The target was a tetratricopeptide repeat protein from Pseudomonas.

Target sequence: MRFLLVLLVAGSMVGCTRWSMNHHLNSAYRAYDQGNCEAVMLELSEVDRESRNRPYIWPQTAMMRGLCLERTKFYLDAGQTYQWIINEFPKSEWAYRAKARIETLRILKFIPGPANNQAITTLPGTI

Starting sequence of the 65-residue minibinder: MSEEEKERKAEIAMELLEIFDRIEMRFYRAMRNASGEEREELFEMYEEVIEIFLALLRAIQEAAQ

Predicted starting complex, target first:
Amino acid sequence: MRFLLVLLVAGSMVGCTRWSMNHHLNSAYRAYDQGNCEAVMLELSEVDRESRNRPYIWPQTAMMRGLCLERTKFYLDAGQTYQWIINEFPKSEWAYRAKARIETLRILKFIPGPANNQAITTLPGTI
Amino acid sequence: MSEEEKERKAEIAMELLEIFDRIEMRFYRAMRNASGEEREELFEMYEEVIEIFLALLRAIQEAAQ
Repeated sequence: MRFLLVLLVAGSMVGCTRWSMNHHLNSAYRAYDQGNCEAVMLELSEVDRESRNRPYIWPQTAMMRGLCLERTKFYLDAGQTYQWIINEFPKSEWAYRAKARIETLRILKFIPGPANNQAITTLPGTI
Repeated sequence: MSEEEKERKAEIAMELLEIFDRIEMRFYRAMRNASGEEREELFEMYEEVIEIFLALLRAIQEAAQ
């Protein structure tokens, strides 16, 4: 009896994981604004634990990771992260943002550009 | 051009990247709290800002060549 009640209460709190996920996501953005990418990565790890069944979050957390890799000068890793967003979520607004970030890195010569540099002229304006 | 001019242009480009980073975060926050037509308008503004920033960044780097 008491174990069933505990399970029912725990089960009814599944909806609270969206609130917890959003709390950690907001904390990650605040940490990013403060320049604290270590805290960003910790908060994003909590978001990951709470978003396994929420794939619409994954390009967003990946974007934050890419921005932190870029800020800490791991430009190739940042570019790979942005490319993953583009490949896995090509129709999303996050893919558009990721393409823009990759292009800034190419213009600044932090990562290799494509042979003919067509990415700029073909940035998808589509969402 | 002199090494000083190249360094100054690189500093300007990095300052522009930092400004763009802050602007992108403000657009992200605003869009996260918006829906429907408001969100679409914010995204159109963001696209225009990106295009201006990329054009400006390209111009600075080409001048440094």

The site on the target was mostly helical, combining aromatic residues (Y29, Y32, W94, Y96), arginines (R71, R97, R101), several acidic residues and a largely nonpolar patch (T104, I107, L108). Two binder helices lay against it. All structures and outcomes described here came from computation rather than measurement.

## Mutant 1: L17F and E47N

In the binder's first helix, L17 grazed target E70, R101, T104 and L108; in the second, E47 rested on target Y96. Together, L17F and E47N ranked far lower than the start. No reliable binding mode emerged, so contacts could not explain why.

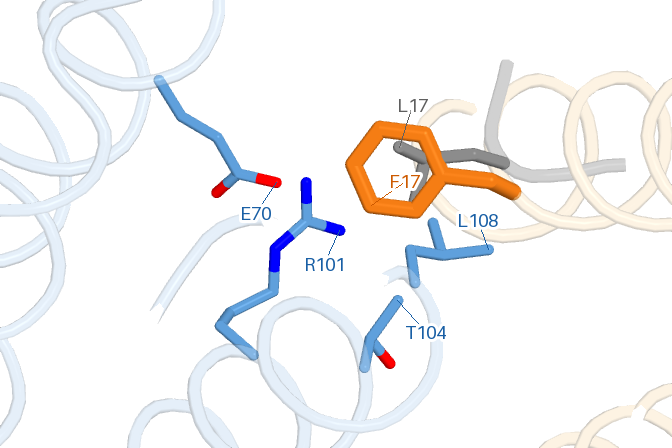
L17F near target E70, R101, T104 and L108, with the old side chain gray, the new one orange and target residues blue. Dashes in these pictures mark polar contacts in a single prediction; a bond that most other predictions lack is treated as absent in the text.

## Mutant 2: R39N and L57M

R39N removed a salt-bridge partner of target E93, and L57M replaced a leucine lying against target T104, I107 and L108. The pair was predicted to destabilize the complex greatly. The binder's placement became uncertain, and either edit could have been responsible.

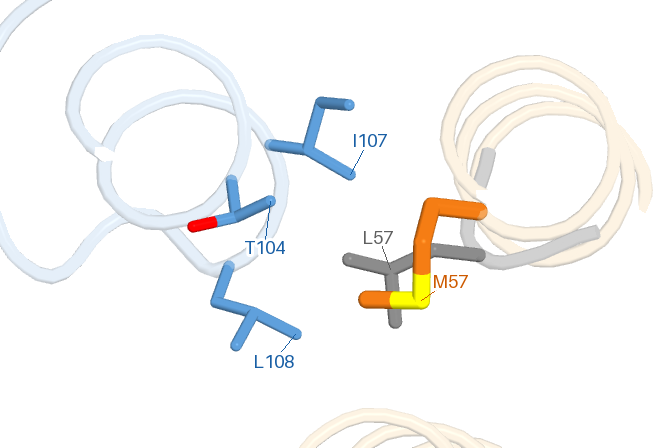
L57M beside target T104, I107 and L108.

## Mutant 3: I50D and L57W

I50 touched target Y96 and A100, two turns from L57 on the nonpolar patch. With I50D and L57W, the binder was predicted to bind much worse. No dependable structure resulted, though burying a charge and crowding the patch were plausible costs.

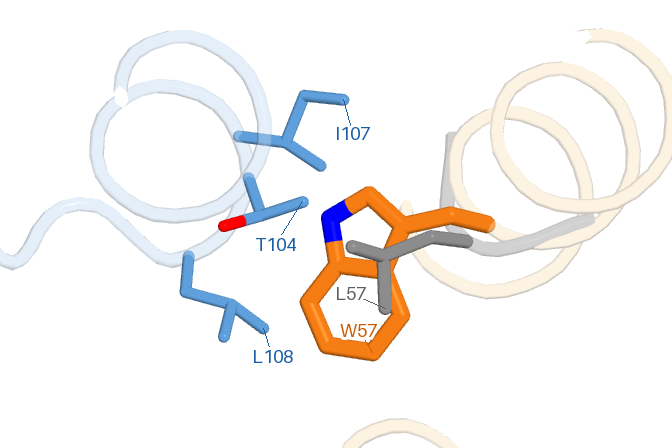
L57W, superimposed on the earlier design's pose, with target T104, I107 and L108.

## Mutant 4: L57Q and Q61Y

These edits changed two residues that shared target I107 and L108. The modelled interaction got much weaker, with no clear binding geometry. Polar glutamine may have suited the patch poorly, but its effect was not separated from the tyrosine's.

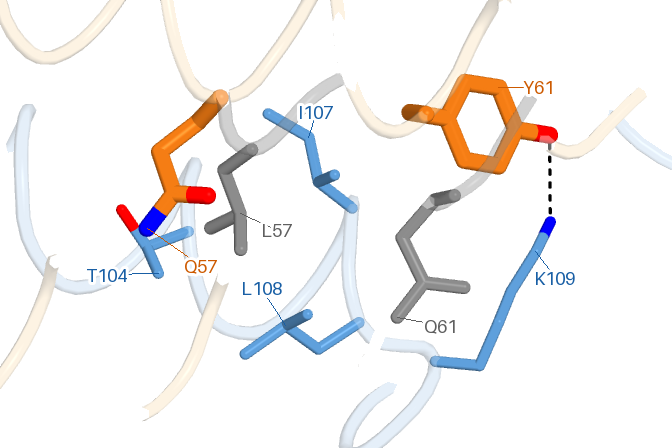
L57Q and Q61Y near target T104, I107 and L108.

## Mutant 5: L17W and L57A

L17W enlarged a leucine that skimmed the nonpolar patch, while L57A shortened the one seated on it. This was expected to hurt badly. W17 met target E70 and R101, but A57 only brushed target T104 and I107, and binder M14 lost target F110. Thinner nonpolar coverage was a likely cause.

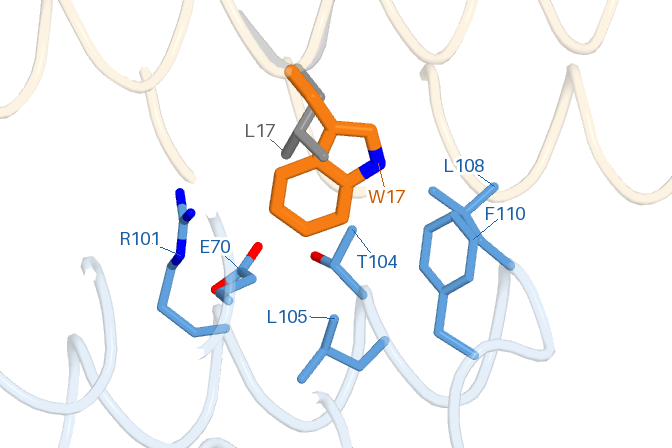
L17W among target E70, R101, T104, L108 and F110.

## Mutant 6: F43I and R58L

In the second helix, F43 lay against target E93 and Y96, and R58 against target I107. The mutant ranked far lower. L58 kept its partner, whereas I43 made only glancing contacts, suggesting that the shorter, branched side chain could not fill in for the ring.

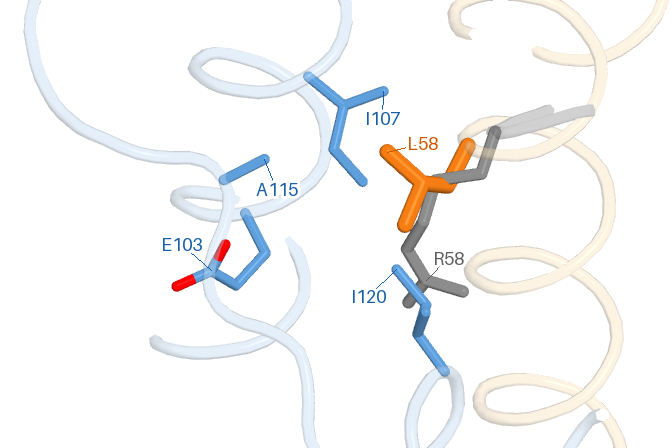
R58L near target E103 and I107.

## Mutant 7: I50W and L57R

I50W added bulk at the contact with target Y96 and A100, and L57R put a charge on the nonpolar patch. Binding was predicted to be much worse. Crowding or charge burial might have been responsible, but there was no trustworthy structure to check.

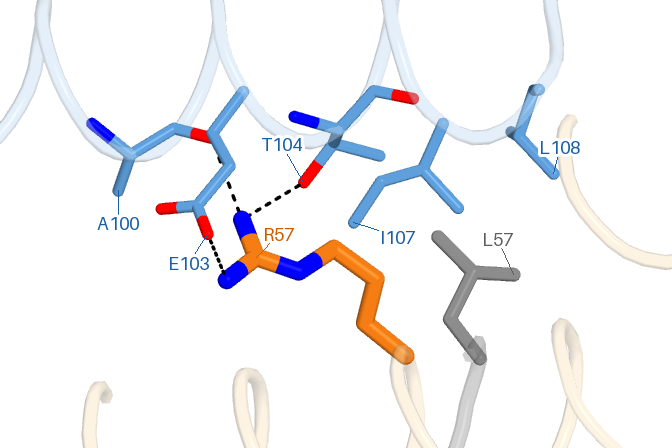
L57R with target E103, T104, I107 and L108.

## Mutant 8: D21E and R32M

In the first helix, D21 hydrogen-bonded to target Y32 and paired with target R71 and R101. R32 touched target L25 and hydrogen-bonded to target N26. The edits were predicted to destabilize the complex severely. E21 lost the bridge to target R101, and M32 lay on target L25, N26 and Y29 without a hydrogen bond. Either polar loss could have mattered.

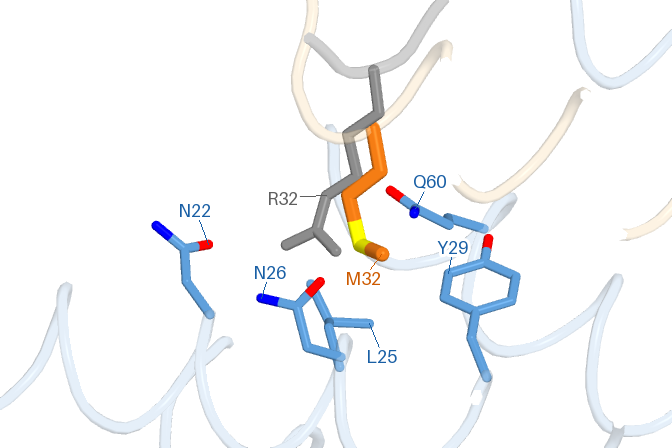
R32M beside target L25, N26 and Y29.

## Mutant 9: L17I and F53M

L17I reshaped the loosely engaged leucine, and F53M replaced a ring resting on target T104. The ranking hardly moved, so the start remained the best design so far. I17 settled against target T104 and L108, and M53 kept its partner, but binder I50 lost target A100. These shifts may have cancelled.

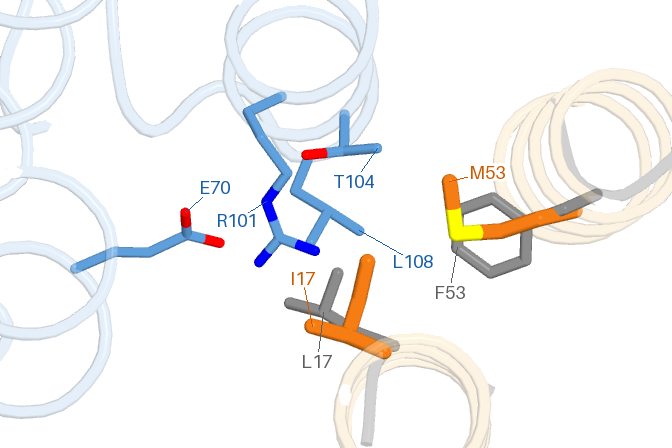
L17I and F53M near target R101, T104 and L108.

## Mutant 10: D21I and F43M

D21I removed the charge paired with target R71 and R101, while F43M replaced the ring on target E93 and Y96. The modelled interaction weakened sharply. With the binder no longer reliably placed, the cause remained unresolved.

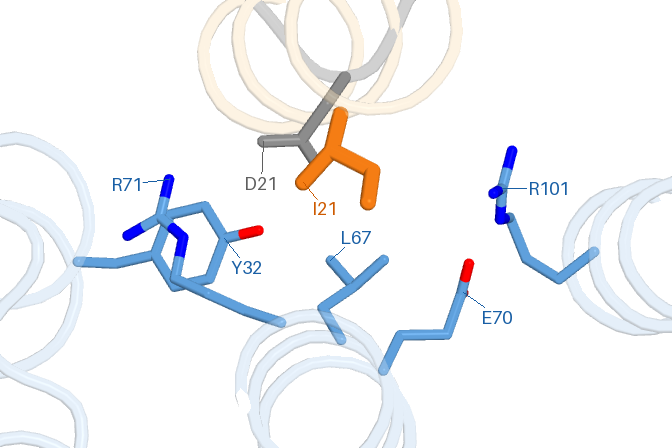
D21I among target Y32, L67, R71 and R101.

## Mutant 11: R29E and E47K

Both edits reversed a charge: R29 had formed a salt bridge with target D33, and E47 had rested on target Y96. The mutant ranked higher and became the best design so far. K47 kept the tyrosine contact. E29 sat near the like charge of target D33, but binder R26 took over the bridge, perhaps offsetting the repulsion. Neither edit could be credited from this pair alone.

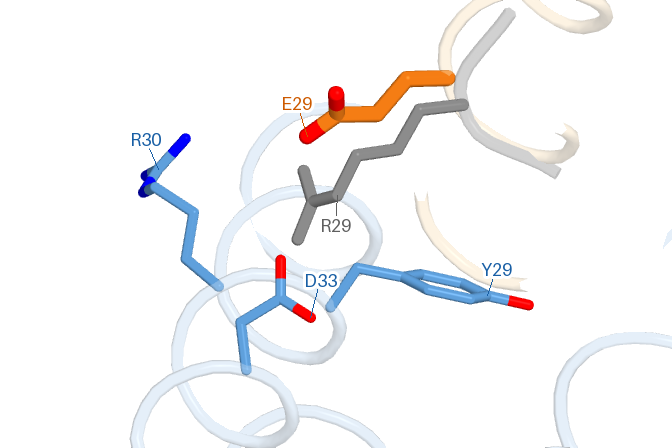
R29E beside target Y29, R30 and D33.

## Mutant 12: F43M and K47E

In this new background, F43M replaced the ring on target E93 and Y96, and K47E restored glutamate against that same tyrosine. The combination was expected to hurt. Both positions kept their partners, leaving no obvious explanation, although methionine may pack less well there than a flat ring.

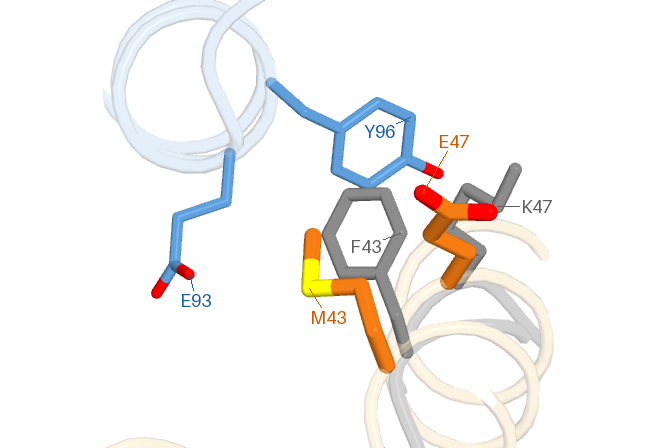
F43M and K47E with target E93 and Y96.

## Mutant 13: Y46E and Q61M

Y46 lay on target Y96 and R97, and Q61 on target I107. Y46E with Q61M was predicted to stabilize the complex greatly, and both were carried forward. E46 formed a salt bridge with target R97, while M61 covered target I107 and L108. Matching charge at one spot and nonpolar surface at the other apparently outweighed lost polar contacts with target R101 and Q60.

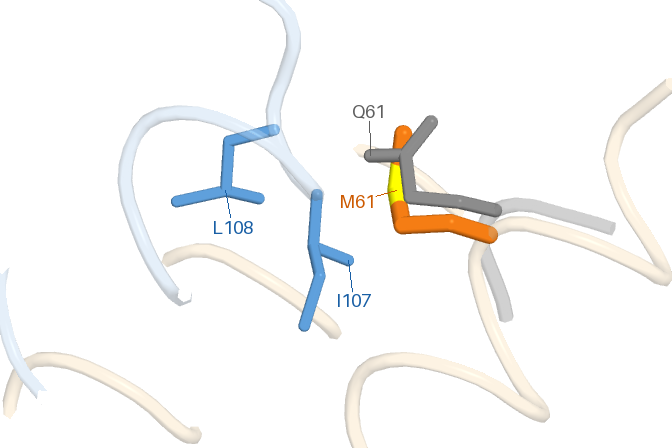
Q61M beside target I107 and L108.

## Mutant 14: D21F and L54K

D21F replaced the aspartate engaging target Y32, R71 and R101, and L54K changed a leucine touching target E103. This mutant was predicted to bind worse than the best design so far. F21 contacted target Y32, L67, E70 and R101, and K54 bridged to target E103. These gains perhaps failed to repay the loss of the aspartate's bridges or the leucine's nonpolar surface.

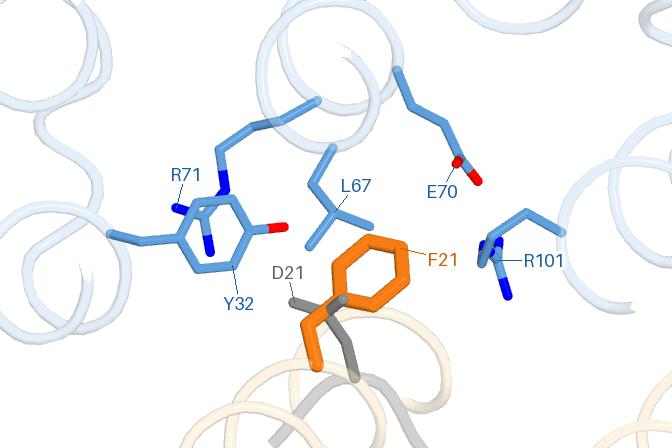
D21F among target Y32, L67, E70, R71 and R101.

## Mutant 15: R26M and E46S

R26 and E46 formed salt bridges with target D33 and R97, respectively. Replacing them made the modelled interaction weaker. M26 found no lasting contact, and S46 offered the arginine only a hydrogen bond, suggesting that at least one of the charge pairs was useful.

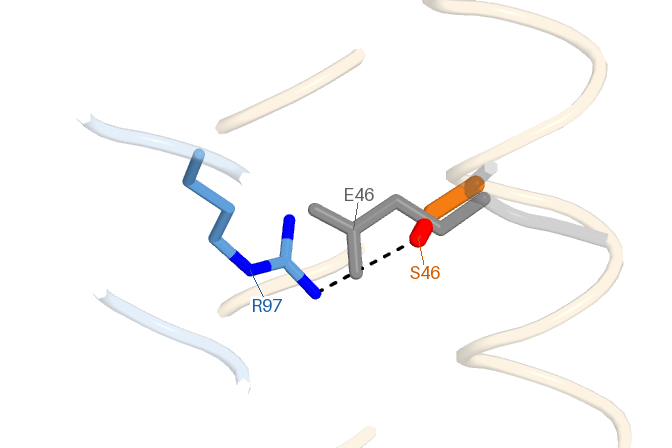
E46S beside target R97.

## Mutant 16: R32Q and M61W

R32 hydrogen-bonded to target N26 and touched target Y29, while M61 covered target I107 and L108. The edits left predicted binding essentially unchanged and were not kept. Q32 still hydrogen-bonded to target N26, W61 covered the same pair, and each added a hydrogen bond to the target's backbone. Both seemed to preserve the old roles.

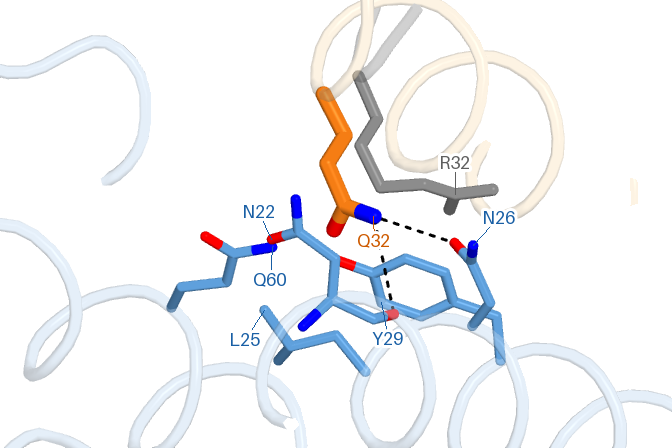
R32Q near target N22, L25, N26 and Y29.

## Mutant 17: D21L and Y28M

D21 still engaged target Y32, R71 and R101, and Y28 lay against target Y29, W94 and R97. D21L with Y28M was expected to help, making this the best design so far. L21 rested on target E70 and R71, and binder E18 picked up the bridge to that arginine. M28 reached target M63 and L67 while retaining target Y29 and W94. A flexible nonpolar fit and the replacement bridge may both have contributed, although mutant 14 had gained that bridge too.

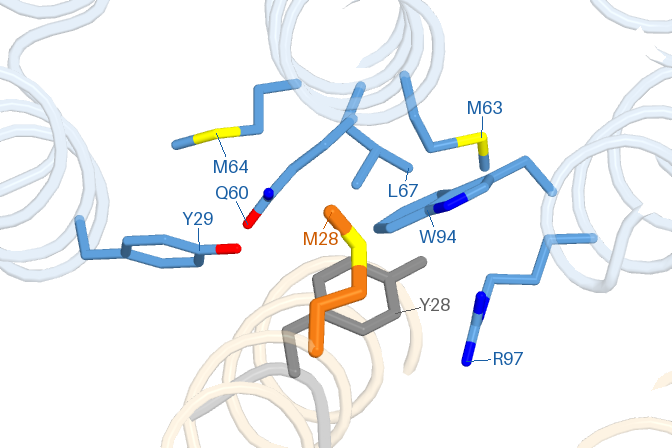
Y28M among target Y29, M63, L67 and W94.

## Mutant 18: R32H and I50T

R32 now hydrogen-bonded to target N22 and N26 and touched target L25; I50 rested on target Y96. The mutant ranked about level and was set aside. H32 kept only the leucine contact, and T50 scarcely reached the target, so the lost interactions may have mattered little in this background.

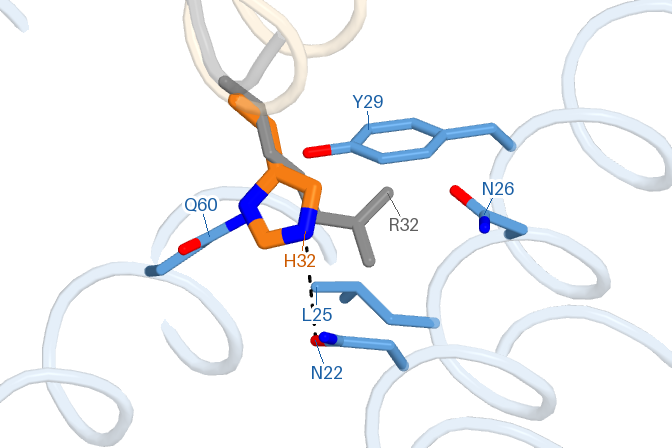
R32H near target N22, L25 and N26.

## The final design

Mutant 17 was the best overall, carrying D21L, Y28M, R29E, Y46E, E47K and Q61M. It ranked far higher than the start, and its interface was predicted with confidence.

Final sequence: MSEEEKERKAEIAMELLEIFLRIEMRFMEAMRNASGEEREELFEMEKEVIEIFLALLRAIMEAAQ

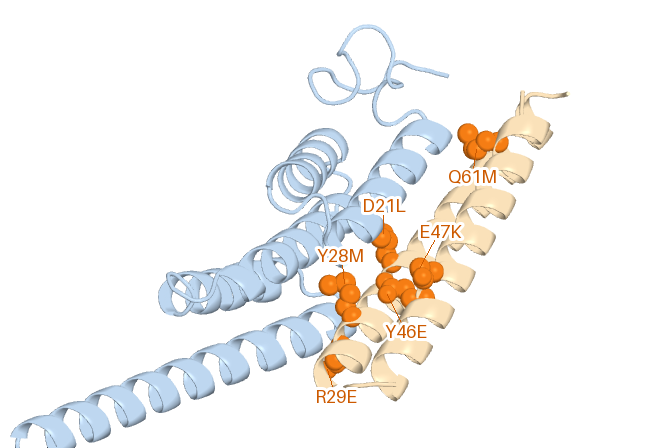
The final complex, with the target pale blue, the binder pale orange and side chains that differ from the start as orange spheres.

Along the binder's second helix, the predictions favored nonpolar coverage of target T104, I107 and L108, with leucine at 57 and methionine at 61, where tryptophan also appeared tolerable. They favored phenylalanine at 43 and lysine at 47 against target Y96, and glutamate at 46 opposite target R97. Along the first helix, they favored leucine at 21 together with methionine at 28, while binder E18 and R26 paired with target R71 and D33. Position 32 accommodated several polar side chains.

The predictions argued against replacing binder L57 or F43, putting aspartate or tryptophan at 50, and removing salt bridges without compensation. Because every mutant carried two edits, these preferences were better supported as combinations than as rules for single residues.